Engineer: The target is a DUF2922 domain-containing protein from Cerasibacillus: MKNLELKFKNVDGKIVTLSLEEPIEPIDPAEVNQVMEDIIAADAFTSKGGGLVEKYSAQITERYVQQIELT

The starting nanobody, numbered sequentially along its chain, is: QVQLQESGGGLVQAGGSLRLSCAASGSSSIIHTMGWYRQAPGKQREFVAISVHALINYAGSVKGRFTISRDNAKNTVYLQMNSLEPEDTAVYYCNVVRNRVHYWGQGTQVTVSA

The two are predicted to dock like this:
């Protein structure tokens, strides 16, 4: 399962991450950039340190789990 | 350049349900950021719900009762409103944010009688 992690700075300068599960592929960096700008402008996502004011980074993460049998 | 058309408003008794729709037109590309606001008489317009694809947020007063969803093929956003209360009476506005600009519909009236 892939997650698109969008990282922002809030008013206090702290990093806030919004995570999208199973993002629509292919990932277009220009579309990601535009979406992050629109999230800031929407001002509808809040945090303890205030609203989201600046893009910080974006990344795709993927978690792989292998169970280990215990005896 | 984005035009928004709301529908689905009306009169309903407390405890009832309504489903609002908002179709967006005038854009050649997918619209990512869509939401709902409302304005009751004598009050300022307030946030209700937003969808940025799977990223969803609600105002505390509607969480658990309202559900936002979308159909990207139609550039349409929906608001399912359950367990309606008289305090939900307002004009409901569709909102799109694109290129940092907010676009608004003309609004649809929702009236919840006791």
């Amino acid at each position: 399962m892939k997650n698109l992690e969008l990282k922002f700075k809030n008013v206090d300068g702290k990093i806030v991450t919004l995570s999208l599960e199973e993002p629509i592929e292919p990932i277009d960096p220009a579309e990601v950039n535009q979406v992050m700008e629109d999230i800031i402008a929407a001002d509808a996502f809040t945090s303890k340190g205030g609203g989201l004011v600046e893009k910080y980074s974006a990344q795709i993460t993927e978690r792989y789990v292998q169970q280990i049998e215990l005896t | 350049q984005v035009q928004l058309q709301e529908s689905g408003g009306g009169l309903v008794q407390a405890g009832g349900s309504l489903r609002l729709s908002c179709a967006a037109s005038g854009s050649s590309s997918i619209i990512h950021t869509m939401g709902w606001y409302r304005q009751a008489p004598g009050k300022q317009r307030e946030f209700v719900a937003i969808s940025v694809h799977a990223l969803i947020n609600y105002a505390g007063s509607v969480k658990g009762r309202f559900t936002i969803s979308r159909d990207n093929a139609k550039n349409t956003v929906y608001l399912q409103m359950n367990s309606l209360e008289p305090e939900d009476t307002a004009v409901y506005y569709c909102n799109v944010v694109r290129n940092r600009v907010h676009y608004w519909g003309q609004g649809t009236q929702v009236t919840v009688s006791a």

Analyst: The structures and binding outcomes are all computed predictions, not measurements.

Engineer: Suppose the first trial swaps T33H and V97N into the binder. Is that an upgrade?

Analyst: No, a large predicted downgrade. Val97 in CDR3 rests against the target's Asp38 and Ala42, which Thr33 in CDR1 only grazes. The variant has no reliable placement, so either added bulk at 33 or added polarity at 97 could be responsible. The starting sequence remains the working design.

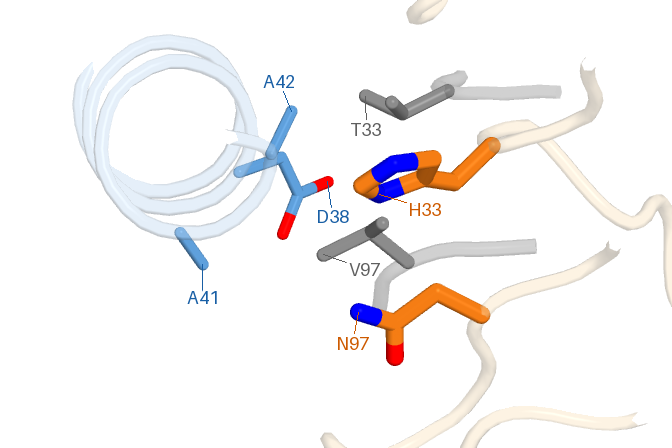
T33H and V97N near target Asp38, Ala41 and Ala42, with old side chains gray, new ones orange and target residues blue. Here and below, any dashes link polar atoms that lie close in one sampled model; only those that persist from model to model count as bonds in the text.

Engineer: Is the N99R and H102Y variant worse at binding than the working design?

Analyst: Yes, it is predicted to be worse. In CDR3, Arg99 loses the hydrogen bond that Asn99's backbone makes to target Asp38. Tyr102 keeps histidine's bond to the backbone of target Ala41, but leans on Ala41 instead of Ala42. The larger side chains may fit this helix less well.

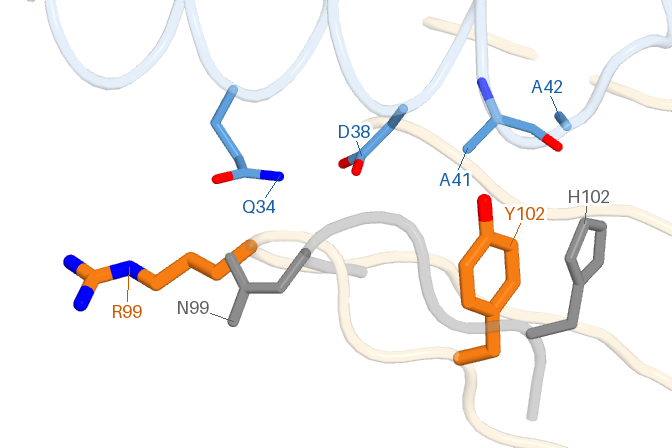
N99R and H102Y beside target Gln34, Asp38, Ala41 and Ala42.

Engineer: Describe the change in predicted affinity from I30L with N99G.

Analyst: Predicted affinity holds steady, and neither is kept. Position 30 in CDR1 has no lasting target contact either way. Gly99 preserves the hydrogen bond to target Asp38, which uses the binder's backbone and so needs no side chain.

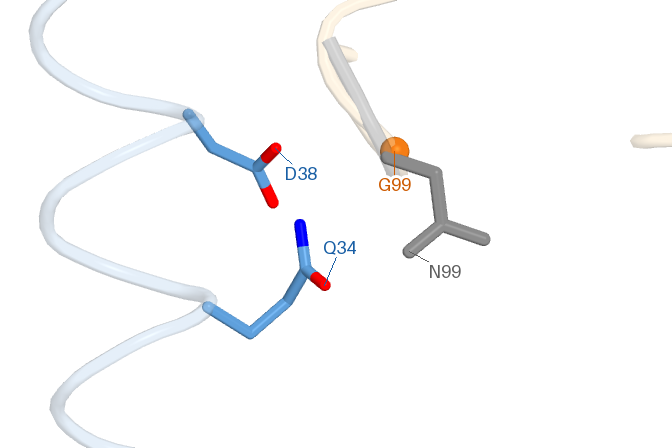
N99G beside target Gln34 and Asp38.

Engineer: If the working design acquires V52I and A54E, which way does binding move?

Analyst: Sharply downward in the prediction, with no dependable pose. In CDR2, Val52 sits against the target's hydrophobic Ile39 and Phe45, while Ala54 brushes target Leu20. Isoleucine might crowd a snug site, but this trial cannot separate that from the new charge at 54.

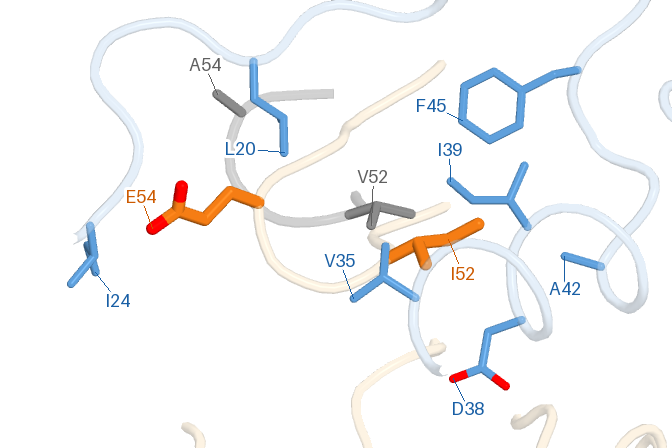
V52I and A54E among target Leu20, Ile24, Val35, Ile39 and Phe45.

Engineer: Evaluate N57D against the working design.

Analyst: It is expected to underperform. Asn57 in CDR2 hydrogen-bonds to the backbone of target Ala44 and lies against target Phe45. Aspartate keeps the packing but loses the bond. The likely reason is that asparagine's amide can donate a hydrogen to a backbone carbonyl, while the similarly shaped carboxylate cannot.

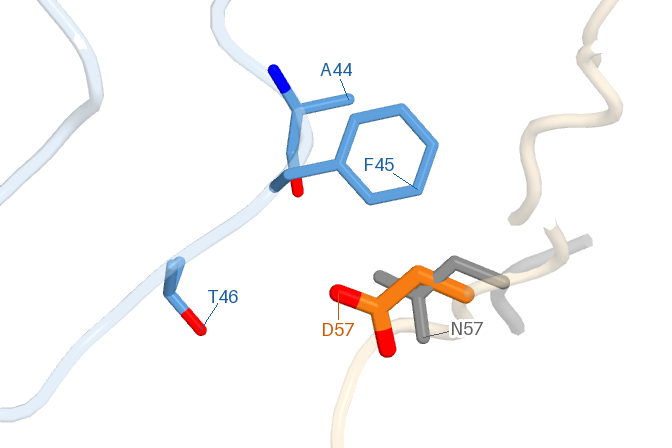
N57D beside target Ala44, Phe45 and Thr46.

Engineer: With I50S and V97Y, is binding lost?

Analyst: Yes, predicted binding declines steeply, and no convincing complex emerges. Ile50 in CDR2 covers target Ala44 and Phe45, a nonpolar patch that serine probably suits poorly. Tyrosine may also be too large for Val97's place against the target helix. Either could explain the drop.

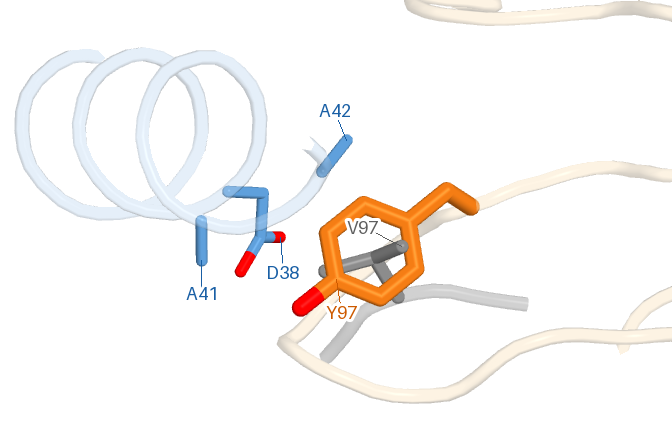
V97Y beside target Asp38, Ala41 and Ala42.

Engineer: Suppose T33S and L55I go in. Would that be an upgrade?

Analyst: Yes, a predicted upgrade, and both enter the working design. Leu55 in CDR2 touches target Leu18, Leu20 and Phe45, whereas Ile55 meets Leu6, Leu18 and Phe45. Its different branching may fit these hydrophobic residues better. Ser33, like threonine, only skims target Asp38 and Ala42.

Elsewhere, the binder's His53, Ala54 and Val97 gain packing against target Val35, Leu20 and Ala41, respectively, while CDR3 gives up some contact with target Glu37 and Asp38, including Asn99's hydrogen bond. Neither substitution can take sole credit.

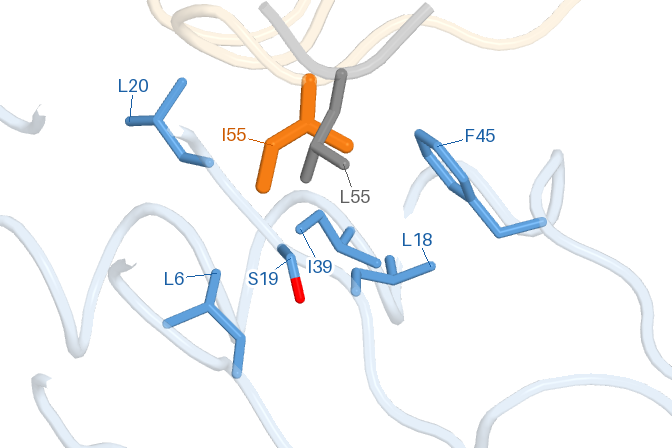
L55I among target Leu6, Leu18, Leu20, Ile39 and Phe45.

Engineer: Is a variant adding H32Y and A54E worse at binding?

Analyst: No, it is predicted to be better, and both are carried forward. His32 in CDR1 contacts only target Val35. The longer Tyr32 spans Glu31, Gln34 and Val35 on that helix and hydrogen-bonds to Glu31. Glu54 keeps alanine's contact with target Leu20, and Ile55 now reaches target Ile39.

Tyrosine's reach is a plausible contributor, though it is not isolated. Since Glu54 is tolerated here, V52I becomes the likelier culprit in the earlier pairing.

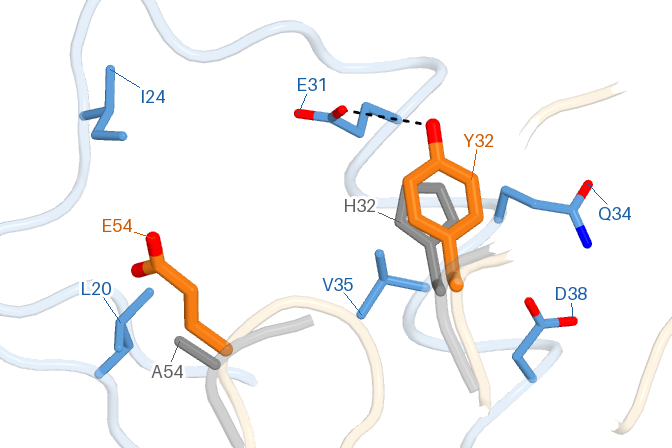
H32Y and A54E near target Leu20, Ile24, Glu31, Gln34 and Val35.

Engineer: How does predicted affinity change with S33V and I55W?

Analyst: Predicted affinity falls a long way. Trp55 retains target Leu18, Leu20 and Phe45 but misses Leu6 and Ile39, suggesting that its broad ring cannot settle where isoleucine does. Val33 gains contact with target Asp38, and hydrogen bonds appear elsewhere, yet the binder's Tyr32, Val52 and His53 each lose a helix contact. New bonds do not guarantee a better overall fit.

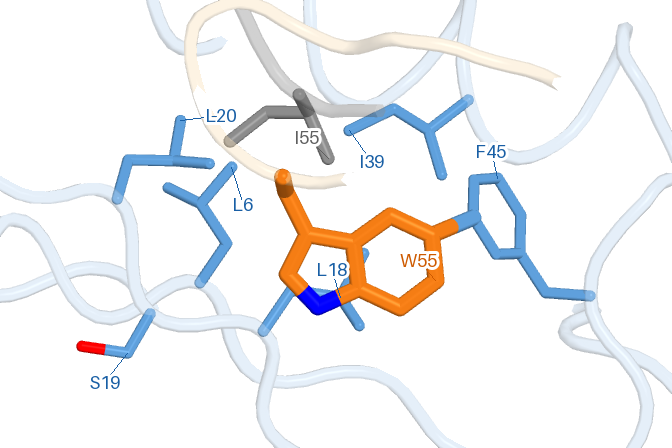
I55W among target Leu6, Leu18, Leu20, Ile39 and Phe45.

Engineer: If the working design takes on Y32K and E54T, where does binding go?

Analyst: Downward, according to the prediction. Lys32 loses tyrosine's hydrogen bond and packing, and merely grazes target Asp38. Thr54 retreats from target Leu20, and Ile55 loses target Leu6. A positive charge near this acidic helix seems a poor replacement for the ring, although the substitution at 54 may share the blame.

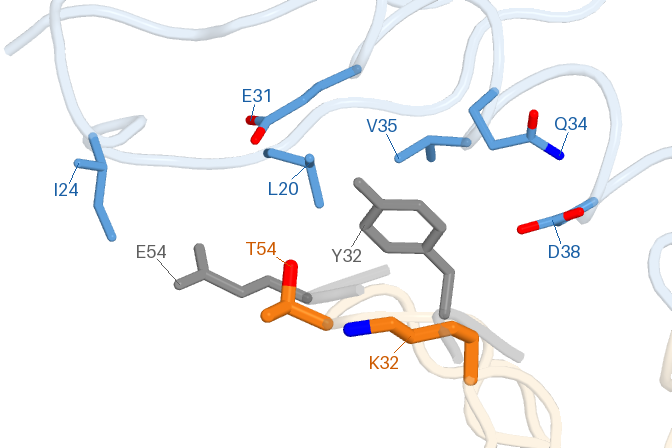
Y32K and E54T near target Leu20, Glu31, Gln34, Val35 and Asp38.

Engineer: Evaluate S33E with I56H against the working design.

Analyst: It is expected to underperform badly, and its pose is uncertain. Ser33 lies close to target Asp38, so glutamate could bring both crowding and charge repulsion. Ile56 in CDR2 has only glancing contact with target Phe45, but an effect from histidine cannot be excluded.

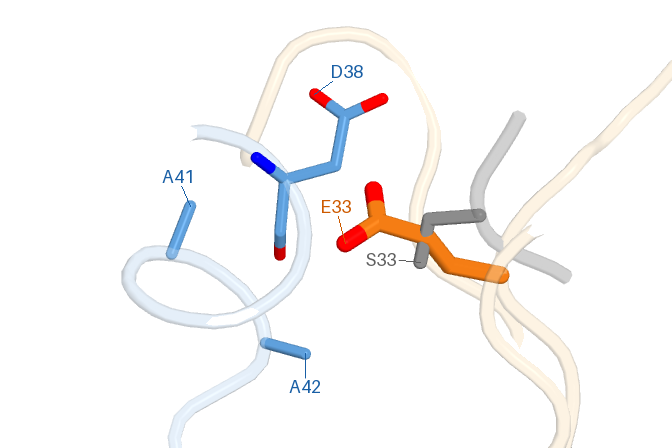
S33E beside target Asp38, Ala41 and Ala42.

Engineer: With I30P, is binding lost?

Analyst: No, predicted binding is preserved. Neither isoleucine nor proline holds a steady target contact here. The binder's Glu54 picks up target Ile24 without a clear benefit, so the working design keeps Ile30.

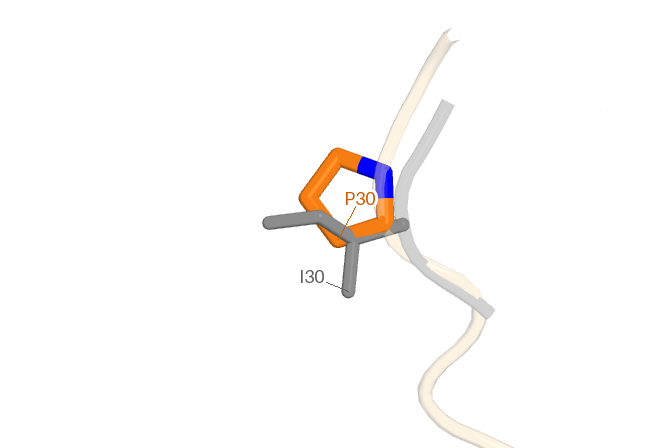
I30P, with no target residue close enough to draw.

Engineer: Suppose S28I is swapped in. Is that an upgrade?

Analyst: No, a predicted downgrade. Neither residue at this CDR1 position engages the target, yet the modelled interface shifts. Tyr32 lets go of target Glu31 and Gln34, while Val52 and His53 meet target Asp38. The contacts do not explain how position 28 causes this.

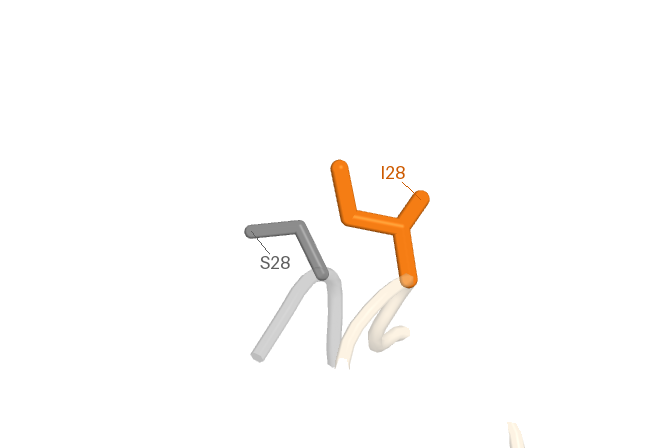
S28I, with the old binder laid onto the new pose and no target residue close enough to draw.

Engineer: Is the N57Y and R100V variant a worse binder?

Analyst: Yes, far worse in the prediction, with no trustworthy pose. It removes both Asn57's amide, which bonds to the backbone of target Ala44, and the salt bridge from Arg100 in CDR3 to target Glu37. Valine cannot pair with that charge, and tyrosine probably overshoots the backbone, but their shares are unknown.

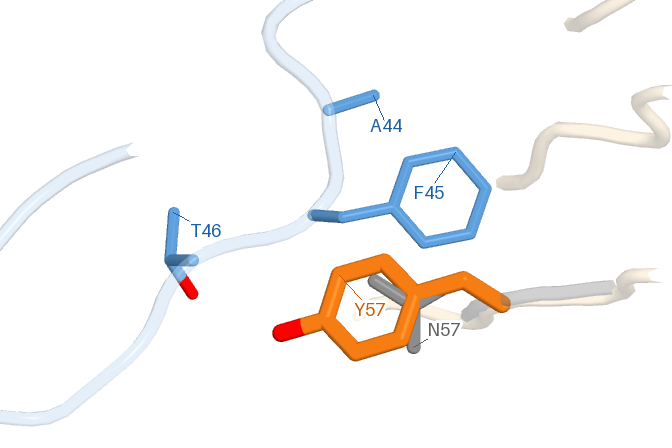
N57Y laid onto the earlier design's pose, beside target Ala44, Phe45 and Thr46.

Engineer: Describe what I50G and H53S do to predicted affinity.

Analyst: It falls sharply, and the variant cannot be placed with confidence. Glycine removes the side chain covering target Ala44 and Phe45, possibly leaving a gap. Serine replaces the CDR2 histidine that rests on target Glu31 and Val35. This trial alone cannot say which matters more.

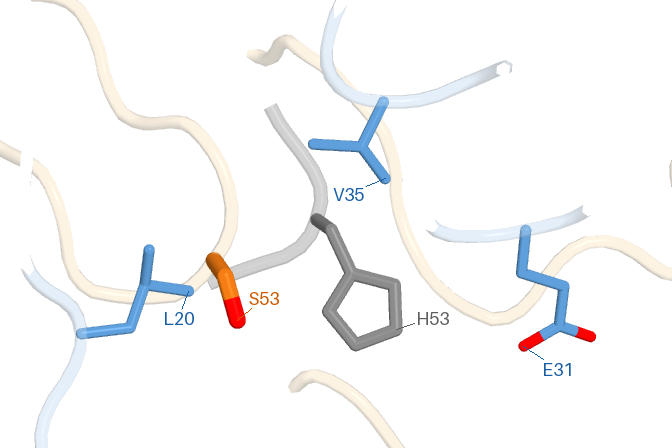
H53S near target Leu20, Glu31 and Val35.

Engineer: If the working design acquires only H53G, which way does binding move?

Analyst: Upward, the prediction says, and Gly53 is kept. It gives up histidine's packing and scarcely reaches target Val35, while Tyr32 loses its hydrogen bond to target Glu31. In exchange, Glu54 lies against target Ile24 and bonds to its backbone, and Val52 adds target Asp38.

Glycine's small size or flexibility may let CDR2 settle more favorably. With histidine dispensable, I50G looks the likelier problem in the previous trial, though serine need not behave like glycine.

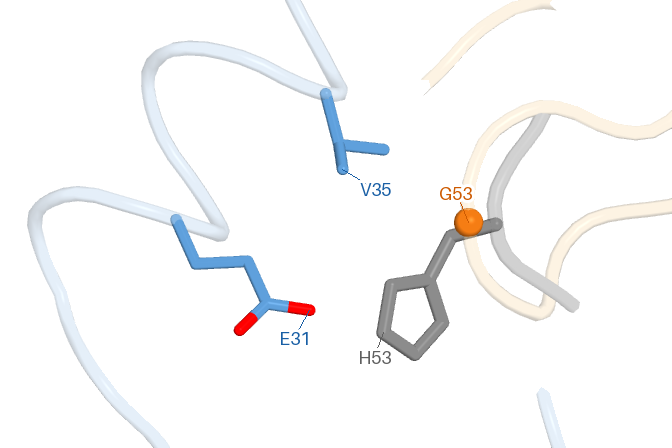
H53G beside target Glu31 and Val35.

Engineer: Evaluate S28I on this new working design.

Analyst: It is expected to match the working design, and Ser28 stays. Position 28 again makes no stable target contact, but now the other contacts hold. Its earlier penalty apparently depends on the surrounding sequence, which differs only at position 53.

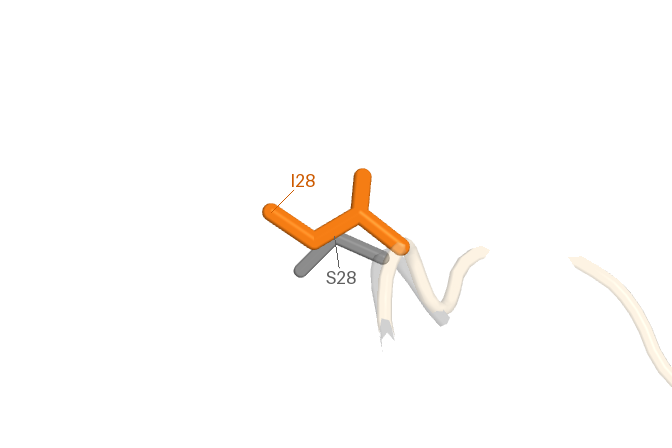
S28I, with no target residue near enough to show.

Engineer: With S33Y and I50V, is binding lost?

Analyst: Yes, predicted binding declines heavily, leaving no reliable pose. Tyrosine may not fit where Ser33 faces target Asp38 and Ala42, and valine shortens Ile50's reach toward target Ala44 and Phe45. Every replacement of Ile50 so far comes with a second substitution, so its importance remains an inference.

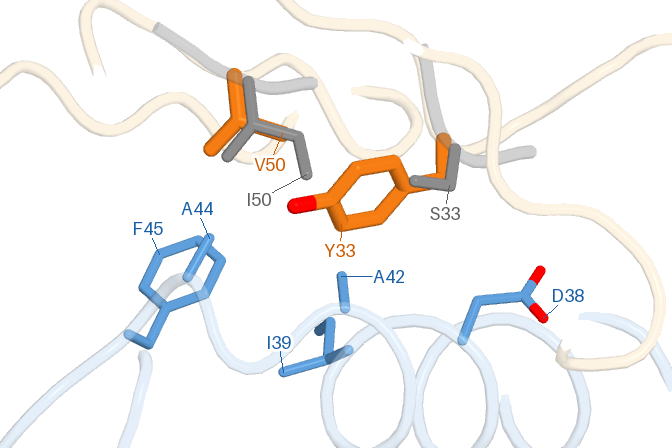
S33Y and I50V near target Asp38, Ile39, Ala42, Ala44 and Phe45.

Engineer: Suppose I30P goes into this working design. Would that be an upgrade?

Analyst: No, the prediction is more of a wash, and proline is not adopted. Position 30 still has no persistent target contact, consistent with its tolerance of both leucine and proline.

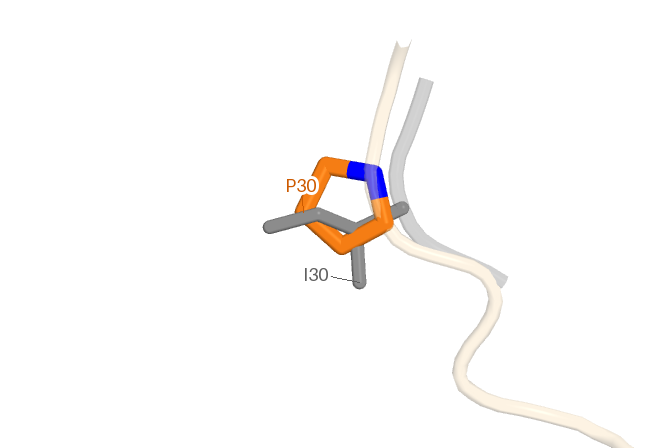
I30P, with no target residue near enough to show.

Engineer: Which design is best overall?

Analyst: The one carrying H32Y, T33S, H53G, A54E and L55I. It is predicted to bind far better than the start, with a confidently modelled interface: QVQLQESGGGLVQAGGSLRLSCAASGSSSIIYSMGWYRQAPGKQREFVAISVGEIINYAGSVKGRFTISRDNAKNTVYLQMNSLEPEDTAVYYCNVVRNRVHYWGQGTQVTVSA

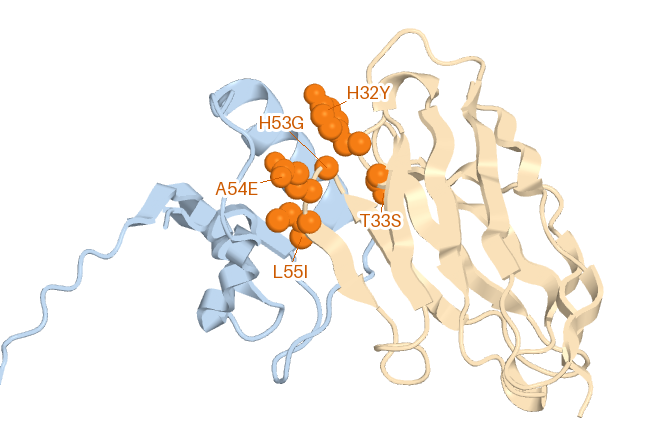
The final complex, with the target pale blue, the binder pale orange and side chains that differ from the start as orange spheres.

Engineer: What does this target want from a binder?

Analyst: The predictions favor medium-sized aliphatic side chains on its hydrophobic patch. The binder's Ile50, Val52 and Ile55 surround target Phe45, with Ile55 also reaching Leu6, Leu20 and Ile39. Along the target helix, they favor aromatic Tyr32 against Glu31, Gln34 and Val35, and compact Val97 against Ala41 and Ala42.

Among the polar contacts, the best supported is a hydrogen-bond donor, Asn57, facing the backbone of target Ala44. The binder's Glu54 and His102 also bond to target backbone, at Ile24 and Ala41, and its positive Arg100 pairs with target Glu37. Small residues are favored at binder positions 33 and 53, while position 30 is tolerant.

The predictions argue against aspartate at binder position 57. Less certainly, because the substitutions come in pairs, they also disfavor extra bulk at 33, 52 or 55, lysine at 32, a shorter side chain at 50, and a polar or large one at 97.